Editing a minibinder against a Sphingobium phage protein

The binder covers a surface of strands and loops where valines, leucine and tryptophans lie among polar and charged side chains. This surface belongs to a PhiE125 gp8 family phage protein from Sphingobium, and the binder is a helical chain of 72 residues. All structures and outcomes here are computed predictions about the interface, with no experiment behind them.

Target sequence: MVLVLVREEAGVLGASLDELKEYLRIGGSGEDGLLERLLRSATALCEQFVGQWLILGEARATVLADGGWQRLSARPVAAILGVEAVAPDGEAVALAADAYAIDIDAAGDRWVRGQPLDGRRVLKVRYQAGMAEDADGLPEPIRQGIVRLAAEHFSARESEVATPPAVVGALWRPWRRMRLT

Starting binder: SESEKKYEKLKELMGEDFPDFVTAVEQSLMDMPDNKKQVKFVEFVNDNLNKLIDGEITVEELIEKTQDFLKQ

Predicted structure:
């Protein structure tokens, strides 16, 4: 799942403000707002690079209930929070855990399966995904990369403020997706 | 499994477009306020993915048909 639509815009931080300030050798709090914005941006770029959510969040999927396995896009899956079966008229009923199946394939992807139920041919799945509950639980190389990227953006801003560097435009190119609307 | 084979076939047919298409469909579903439209859209997309697998439409046609659905 594309993470932007499930998470709040205030965003998650994959490294602490204190880590970034220590790296930059900043002692005061006057730049805290900017530094946090840079950490949010660096965190989002890291998530796009690794293809996984860093911090636990709620994801939602709408998939077929046709007896076949349907893949969940947000990774890594931590828990299934609930599953509903939905009728063509939009009427939904919650399923008990024994009314659907969950599997993990060899690549580590999570799959869900349900049978049609009284004309309900679609499942809506609420689930939790992410690597850690907070930044402290993330692997050190992940946090260090986020801090470094945020620090590089902070330094470039101070020396060249006008427009984003070309490398930032290239980093954002994966956001240039198929425009269905 | 049969589902895994279908998924791998779609990755083969769509190449770089496959992850982008999946993301766009999921975002569109998240933007829909109405379960009824969500059900219709999921079924529509699945039907056209089957047609792509069967060689009845191209990737470009799949994308165009999906965009047209969303304009309604």
């Amino acid at each position: 799942m594309v993470l932007v639509l499930v998470r709040e815009e205030a965003g998650v931080l994959g490294a602490s403000l204190d880590e970034l300030k220590e790296y930059l050798r900043i002692g005061g709090s006057g730049e805290d707002g900017l530094l946090e914005r840079l950490l949010r941006s660096a965190t989002a770029l890291c998530e796009q690079f690794v293809g996984q959510w860093l911090i636990l969040g709620e994801a939602r999927a709408t998939v077929l209930a046709d007896g076949g396995w349907q893949r969940l896009s947000a990774r890594p899956v931590a828990a299934i929070l609930g599953v509903e079966a939905v009728a063509p008229d939009g009427e939904a009923v919650a399923l008990a855990a024994d009314a659907y199946a969950i599997d993990i394939d060899a690549a580590g992807d999570r799959w869900v399966r349900g049978q049609p139920l009284d004309g309900r041919r679609v499942l809506k799945v609420r689930y939790q995904a992410g690597m850690a509950e907070d930044a402290d639980g993330l692997p050190e190389p992940i946090r260090q990369g986020i801090v470094r990227l945020a620090a590089e953006h902070f330094s470039a801003r101070e020396s060249e403020v006008a427009t984003p560097p070309a490398v930032v435009g290239a980093l954002w190119r994966p956001w240039r997706r198929m425009r269905l609307t | 499994s049969e589902s895994e084979k279908k998924y791998e076939k779609l990755k083969e047919l769509m190449g770089e477009d496959f992850p982008d298409f999946v993301t766009a469909v999921e975002q569109s579903l998240m933007d829909m306020p109405d379960n009824k439209k969500q059900v219709k859209f999921v079924e529509f997309v699945n039907d056209n993915l089957n047609k792509l697998i069967d060689g009845e439409i191209t990737v470009e046609e799949l994308i165009e048909k999906t965009q047209d659905f969303l304009k309604q």

Each variant is made from the running best, initially the starting binder, and its edits carry forward only if it ranks higher.

What does E26L/Q27M do in helix 2? Predicted affinity decreases sharply, and no reliable pose emerges. Leucine cannot keep the hydrogen bond from binder Glu26 to target Ser73, a possible cause, though the edit at Gln27, which had no steady contact, may contribute.

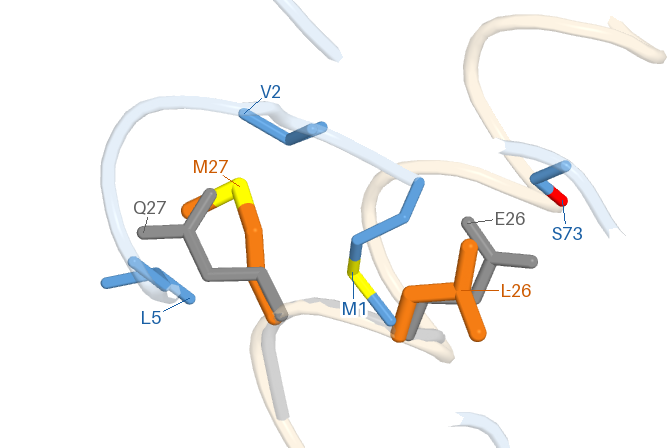
E26L/Q27M is laid onto the earlier pose, with old side chains gray, new ones orange and target Met1, Val2, Leu5 and Ser73 blue. Each close-up shows one of several predicted models, with close polar atoms joined by dashes; some don't hold up in repeat predictions, and the text doesn't count them.

How does M30N/N35L fare? It ranks far lower and cannot be placed with confidence. Binder Met30 lay against target Leu5 and Val6, while binder Asn35 touched Val86 and hydrogen-bonded to Lys124 and the Gly90 backbone. The edits remove both a greasy side chain and a bonding amide, and either loss could matter.

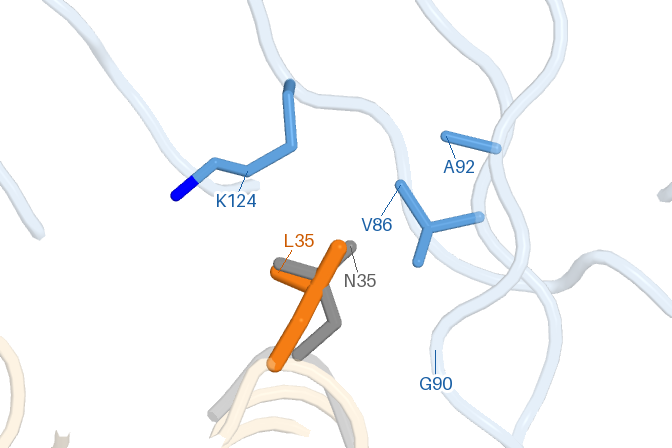
N35L is shown beside target Val86, Gly90 and Lys124.

What about N35D alone, in helix 3? It is expected to reduce affinity greatly, leaving the pose uncertain. Aspartate has nearly the shape of asparagine, but its side chain cannot donate a hydrogen bond, which suggests that the target's Gly90 backbone needs a donor.

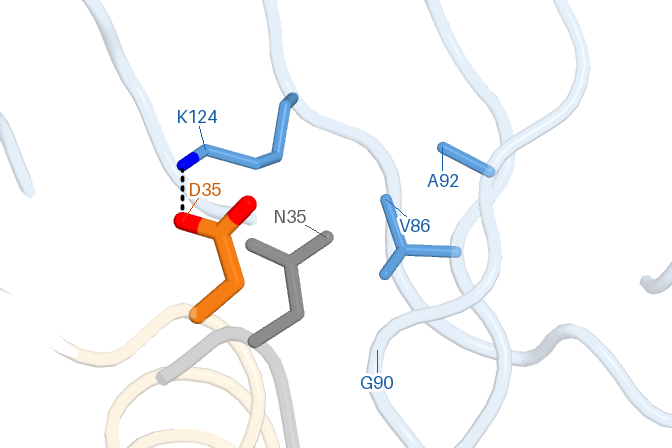
N35D appears with target Val86, Gly90 and Lys124.

Where does K36E/N46L rank? Far lower, with no dependable pose. Binder Lys36 rested against target Asp89, which might repel a glutamate. Binder Asn46 touched target Leu64, and the effect of replacing it cannot be separated from the charge reversal.

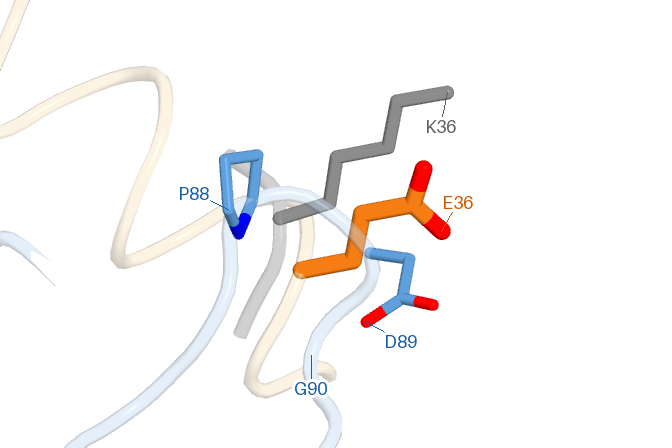
K36E is drawn with target Pro88, Asp89 and Gly90.

What follows from Q38L/N46K? Predicted affinity decreases. Binder position 38 trades a hydrogen bond to target Lys124 for contact with Thr62. The new Lys46 still touches target Leu64 but brings positive charge near Arg121. Both changes are plausible costs, as is the loss of binder Glu26's bond to target Ser73.

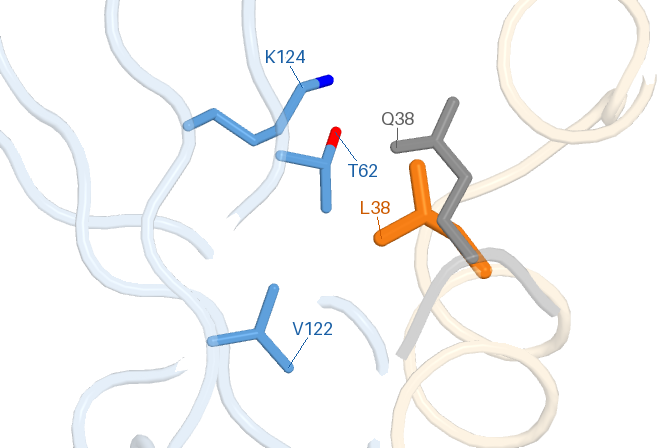
Q38L is shown with target Thr62, Val122 and Lys124.

How does Y7W/E26F compare? It ranks far lower, and its placement is unresolved. Binder Tyr7, in helix 1, lay against target Arg71 and Trp111 and hydrogen-bonded to that arginine. Tryptophan lacks its hydroxyl, and phenylalanine cannot bond to target Ser73, so lost polar contacts or added bulk may be responsible.

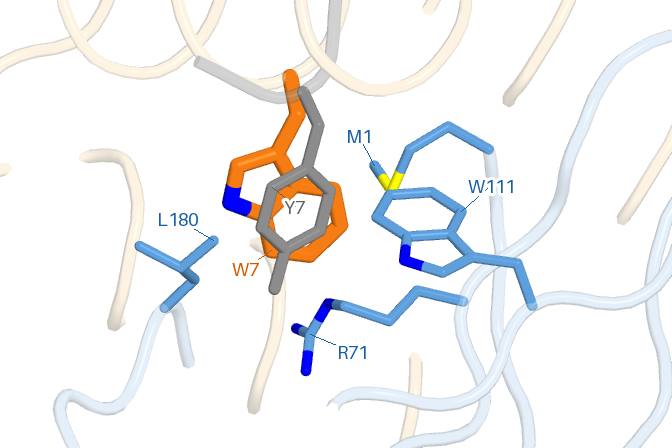
Y7W appears with target Met1, Arg71, Trp111 and Leu180.

What is the effect of L29V in helix 2? It is expected to reduce affinity. Binder Leu29 reached target Thr62, whereas the shorter valine touches Val4, and binder Met30 loses contact with target Leu5. Leucine's reach, or its greater preference for helices, may explain the difference.

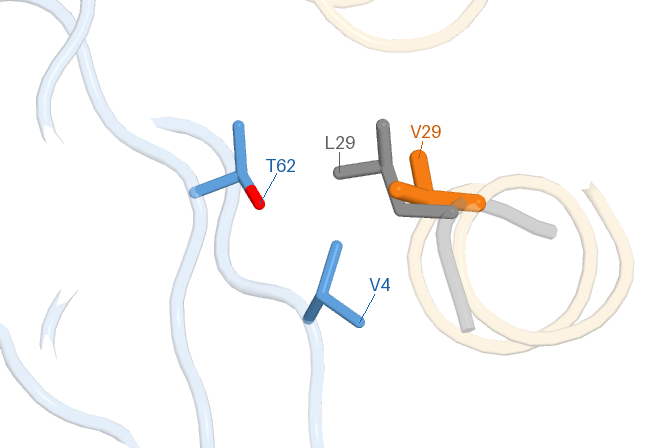
L29V is drawn with target Val4 and Thr62.

What happens with N35E? Predicted affinity decreases steeply, and no convincing pose remains. Like leucine and aspartate, glutamate offers no side-chain donor to the target's Gly90 backbone. An acid near target Lys124 apparently cannot substitute for the amide.

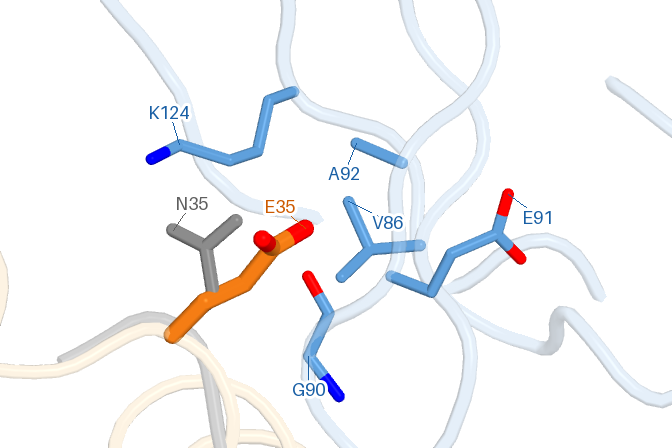
N35E is laid onto the earlier pose beside target Val86, Gly90, Glu91 and Lys124.

How does M30W/D47E fare? It ranks higher and becomes the running best. Where methionine touched target Leu5 and Val6, binder Trp30 spreads across Val6, Arg7, Glu8 and Arg60. Its broad ring may suit these long side chains. Binder position 47 has no steady contact before or after, but neither edit is tested alone.

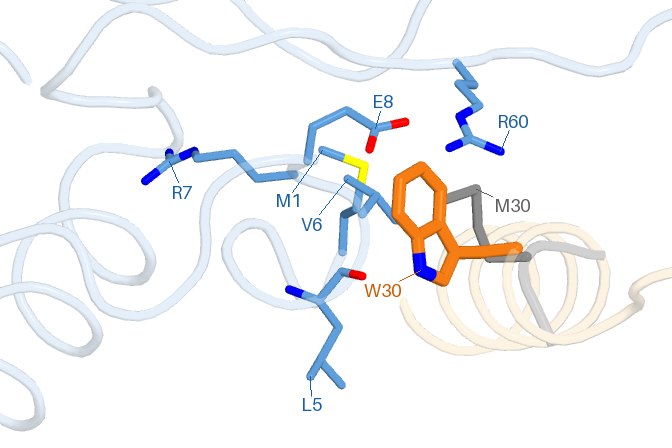
M30W is shown with target Leu5, Val6, Arg7, Glu8 and Arg60.

What does Q27Y/V42I do? Predicted affinity decreases. Binder Tyr27 gains contact with target Val6, while binder Ile42 keeps Thr62 but exchanges Val63 and Leu64 for Val122. The larger isoleucine may fit this strand less well, although the tyrosine could also be at fault.

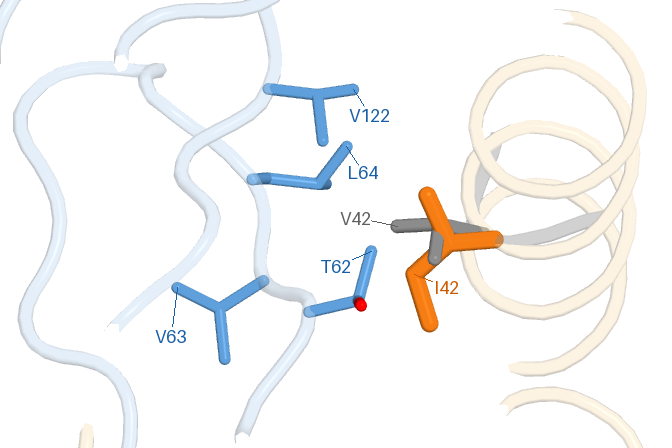
V42I appears with target Thr62, Val63, Leu64 and Val122.

What comes of F18W/N46Y? The pair is expected to enhance affinity, and both edits carry forward. Binder Asn46 touched only target Leu64, whereas Tyr46 also lies against Val63 and Gln70 and hydrogen-bonds to the latter. A ring with a polar tip seems suited to this mixed patch. Binder position 18 still makes no steady contact, though an indirect contribution is possible.

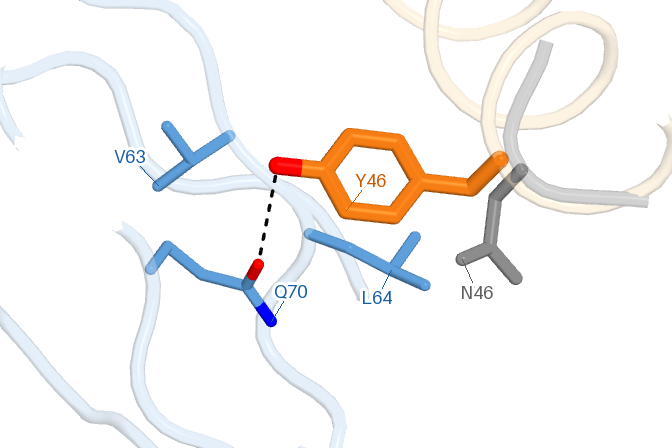
N46Y is drawn with target Val63, Leu64 and Gln70.

Where does L29I rank? Lower than the running best. Isoleucine keeps the contact with target Thr62, so local contacts do not explain the result, though elsewhere binder Glu8 loses a salt bridge to target Arg179. Both isoleucine and valine branch next to the backbone, which may suit this helix poorly.

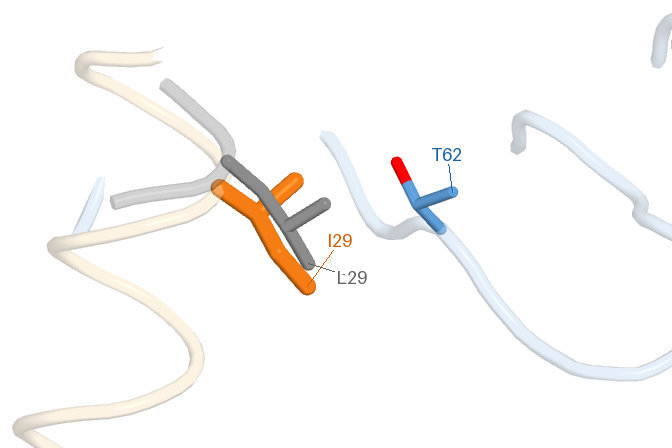
L29I is shown beside target Thr62.

What happens with E4K in helix 1? Predicted affinity increases, making this the running best. Binder Glu4 touched target Trp111 but sat near the like-charged Asp105. Lysine keeps Trp111, adds Trp69 and forms a salt bridge with Asp103, so matching the acidic patch probably helps. Binder Ser3 also gains target Gly68, while binder Glu8 loses its bridge to Arg179, suggesting that this bridge is dispensable.

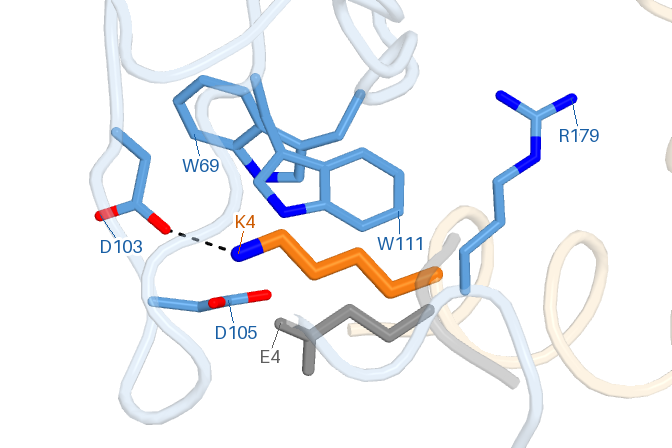
E4K appears with target Trp69, Asp103, Asp105 and Trp111.

How does Y7E/E26Q compare? It ranks lower. Binder Glu7 still touches target Arg71 and Trp111, with a salt bridge replacing tyrosine's hydrogen bond, while binder Gln26 bonds to the Thr62 backbone instead of Ser73. Binder Lys11 also now lies near the positive Arg71. That repulsion, the missing ring or the moved bond could outweigh the new bridge.

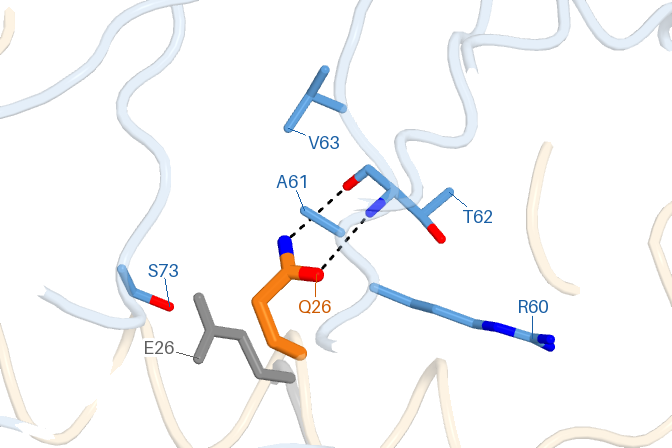
E26Q is drawn with target Arg60, Thr62 and Ser73.

What is the effect of K4L/V39N? It is expected to reduce affinity substantially, and the pose shifts. Binder Leu4 keeps target Trp111 but loses Trp69 and the Asp103 salt bridge. Binder Asn39 gains a bond to the target's Ala87 backbone, yet sets a polar amide against Val86 and Val122, where valine seems a better match. Either edit could drive the drop.

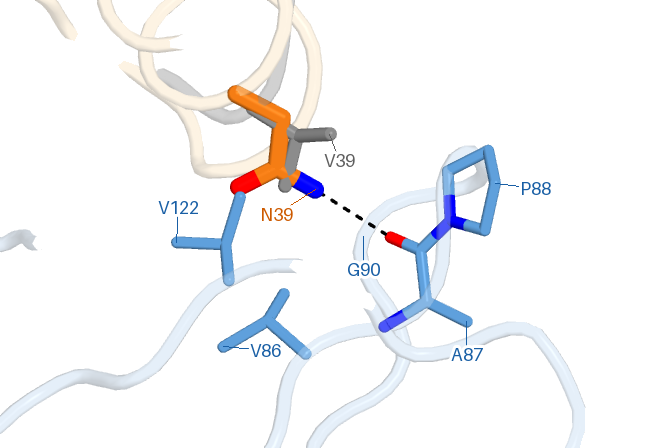
V39N is shown with target Val86, Ala87 and Val122.

What does K11L do? Predicted affinity is essentially unchanged, so the running best stands. Binder Lys11 had no steady contact, and leucine only grazes target Arg179, consistent with a peripheral position.

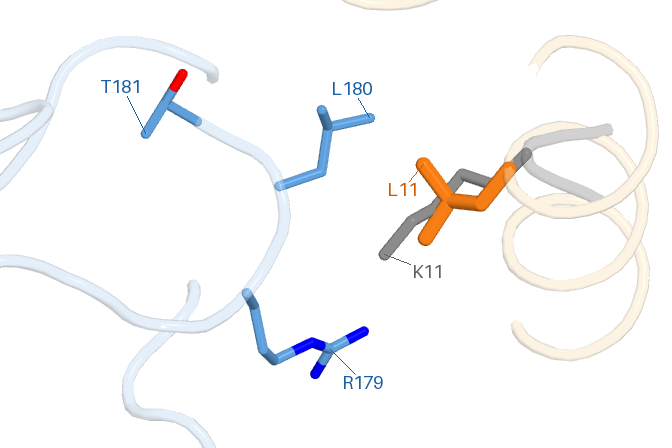
K11L appears with target Arg179, Leu180 and Thr181.

The best design overall carries E4K/F18W/M30W/N46Y/D47E. It ranks far higher than the starting binder, and its interface is predicted with confidence.

Final binder: SESKKKYEKLKELMGEDWPDFVTAVEQSLWDMPDNKKQVKFVEFVYENLNKLIDGEITVEELIEKTQDFLKQ

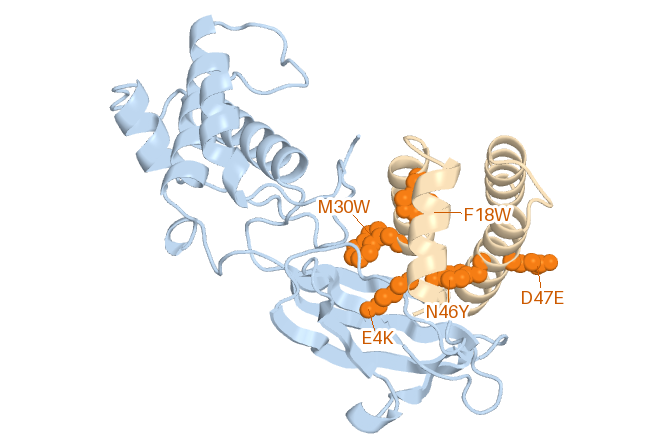
The final complex shows the target in pale blue and the binder in pale orange, with side chains that differ from the start as orange spheres.

For this target, the predictions favor a positive side chain at binder position 4, facing target Asp103, and asparagine at 35, bonding to Gly90 and Lys124. Leucine is preferred at binder position 29, against target Thr62. With the weaker evidence of paired edits, they favor aromatics at binder positions 7, 30 and 46, compact valines at 39 and 42, hydrogen bonds from binder Glu26 and Gln38, and binder Lys36 beside target Asp89. They disfavor acids at 35 and branching near the backbone at 29 and, more tentatively, placing like charges together or trading an established hydrogen bond for a purely hydrophobic side chain.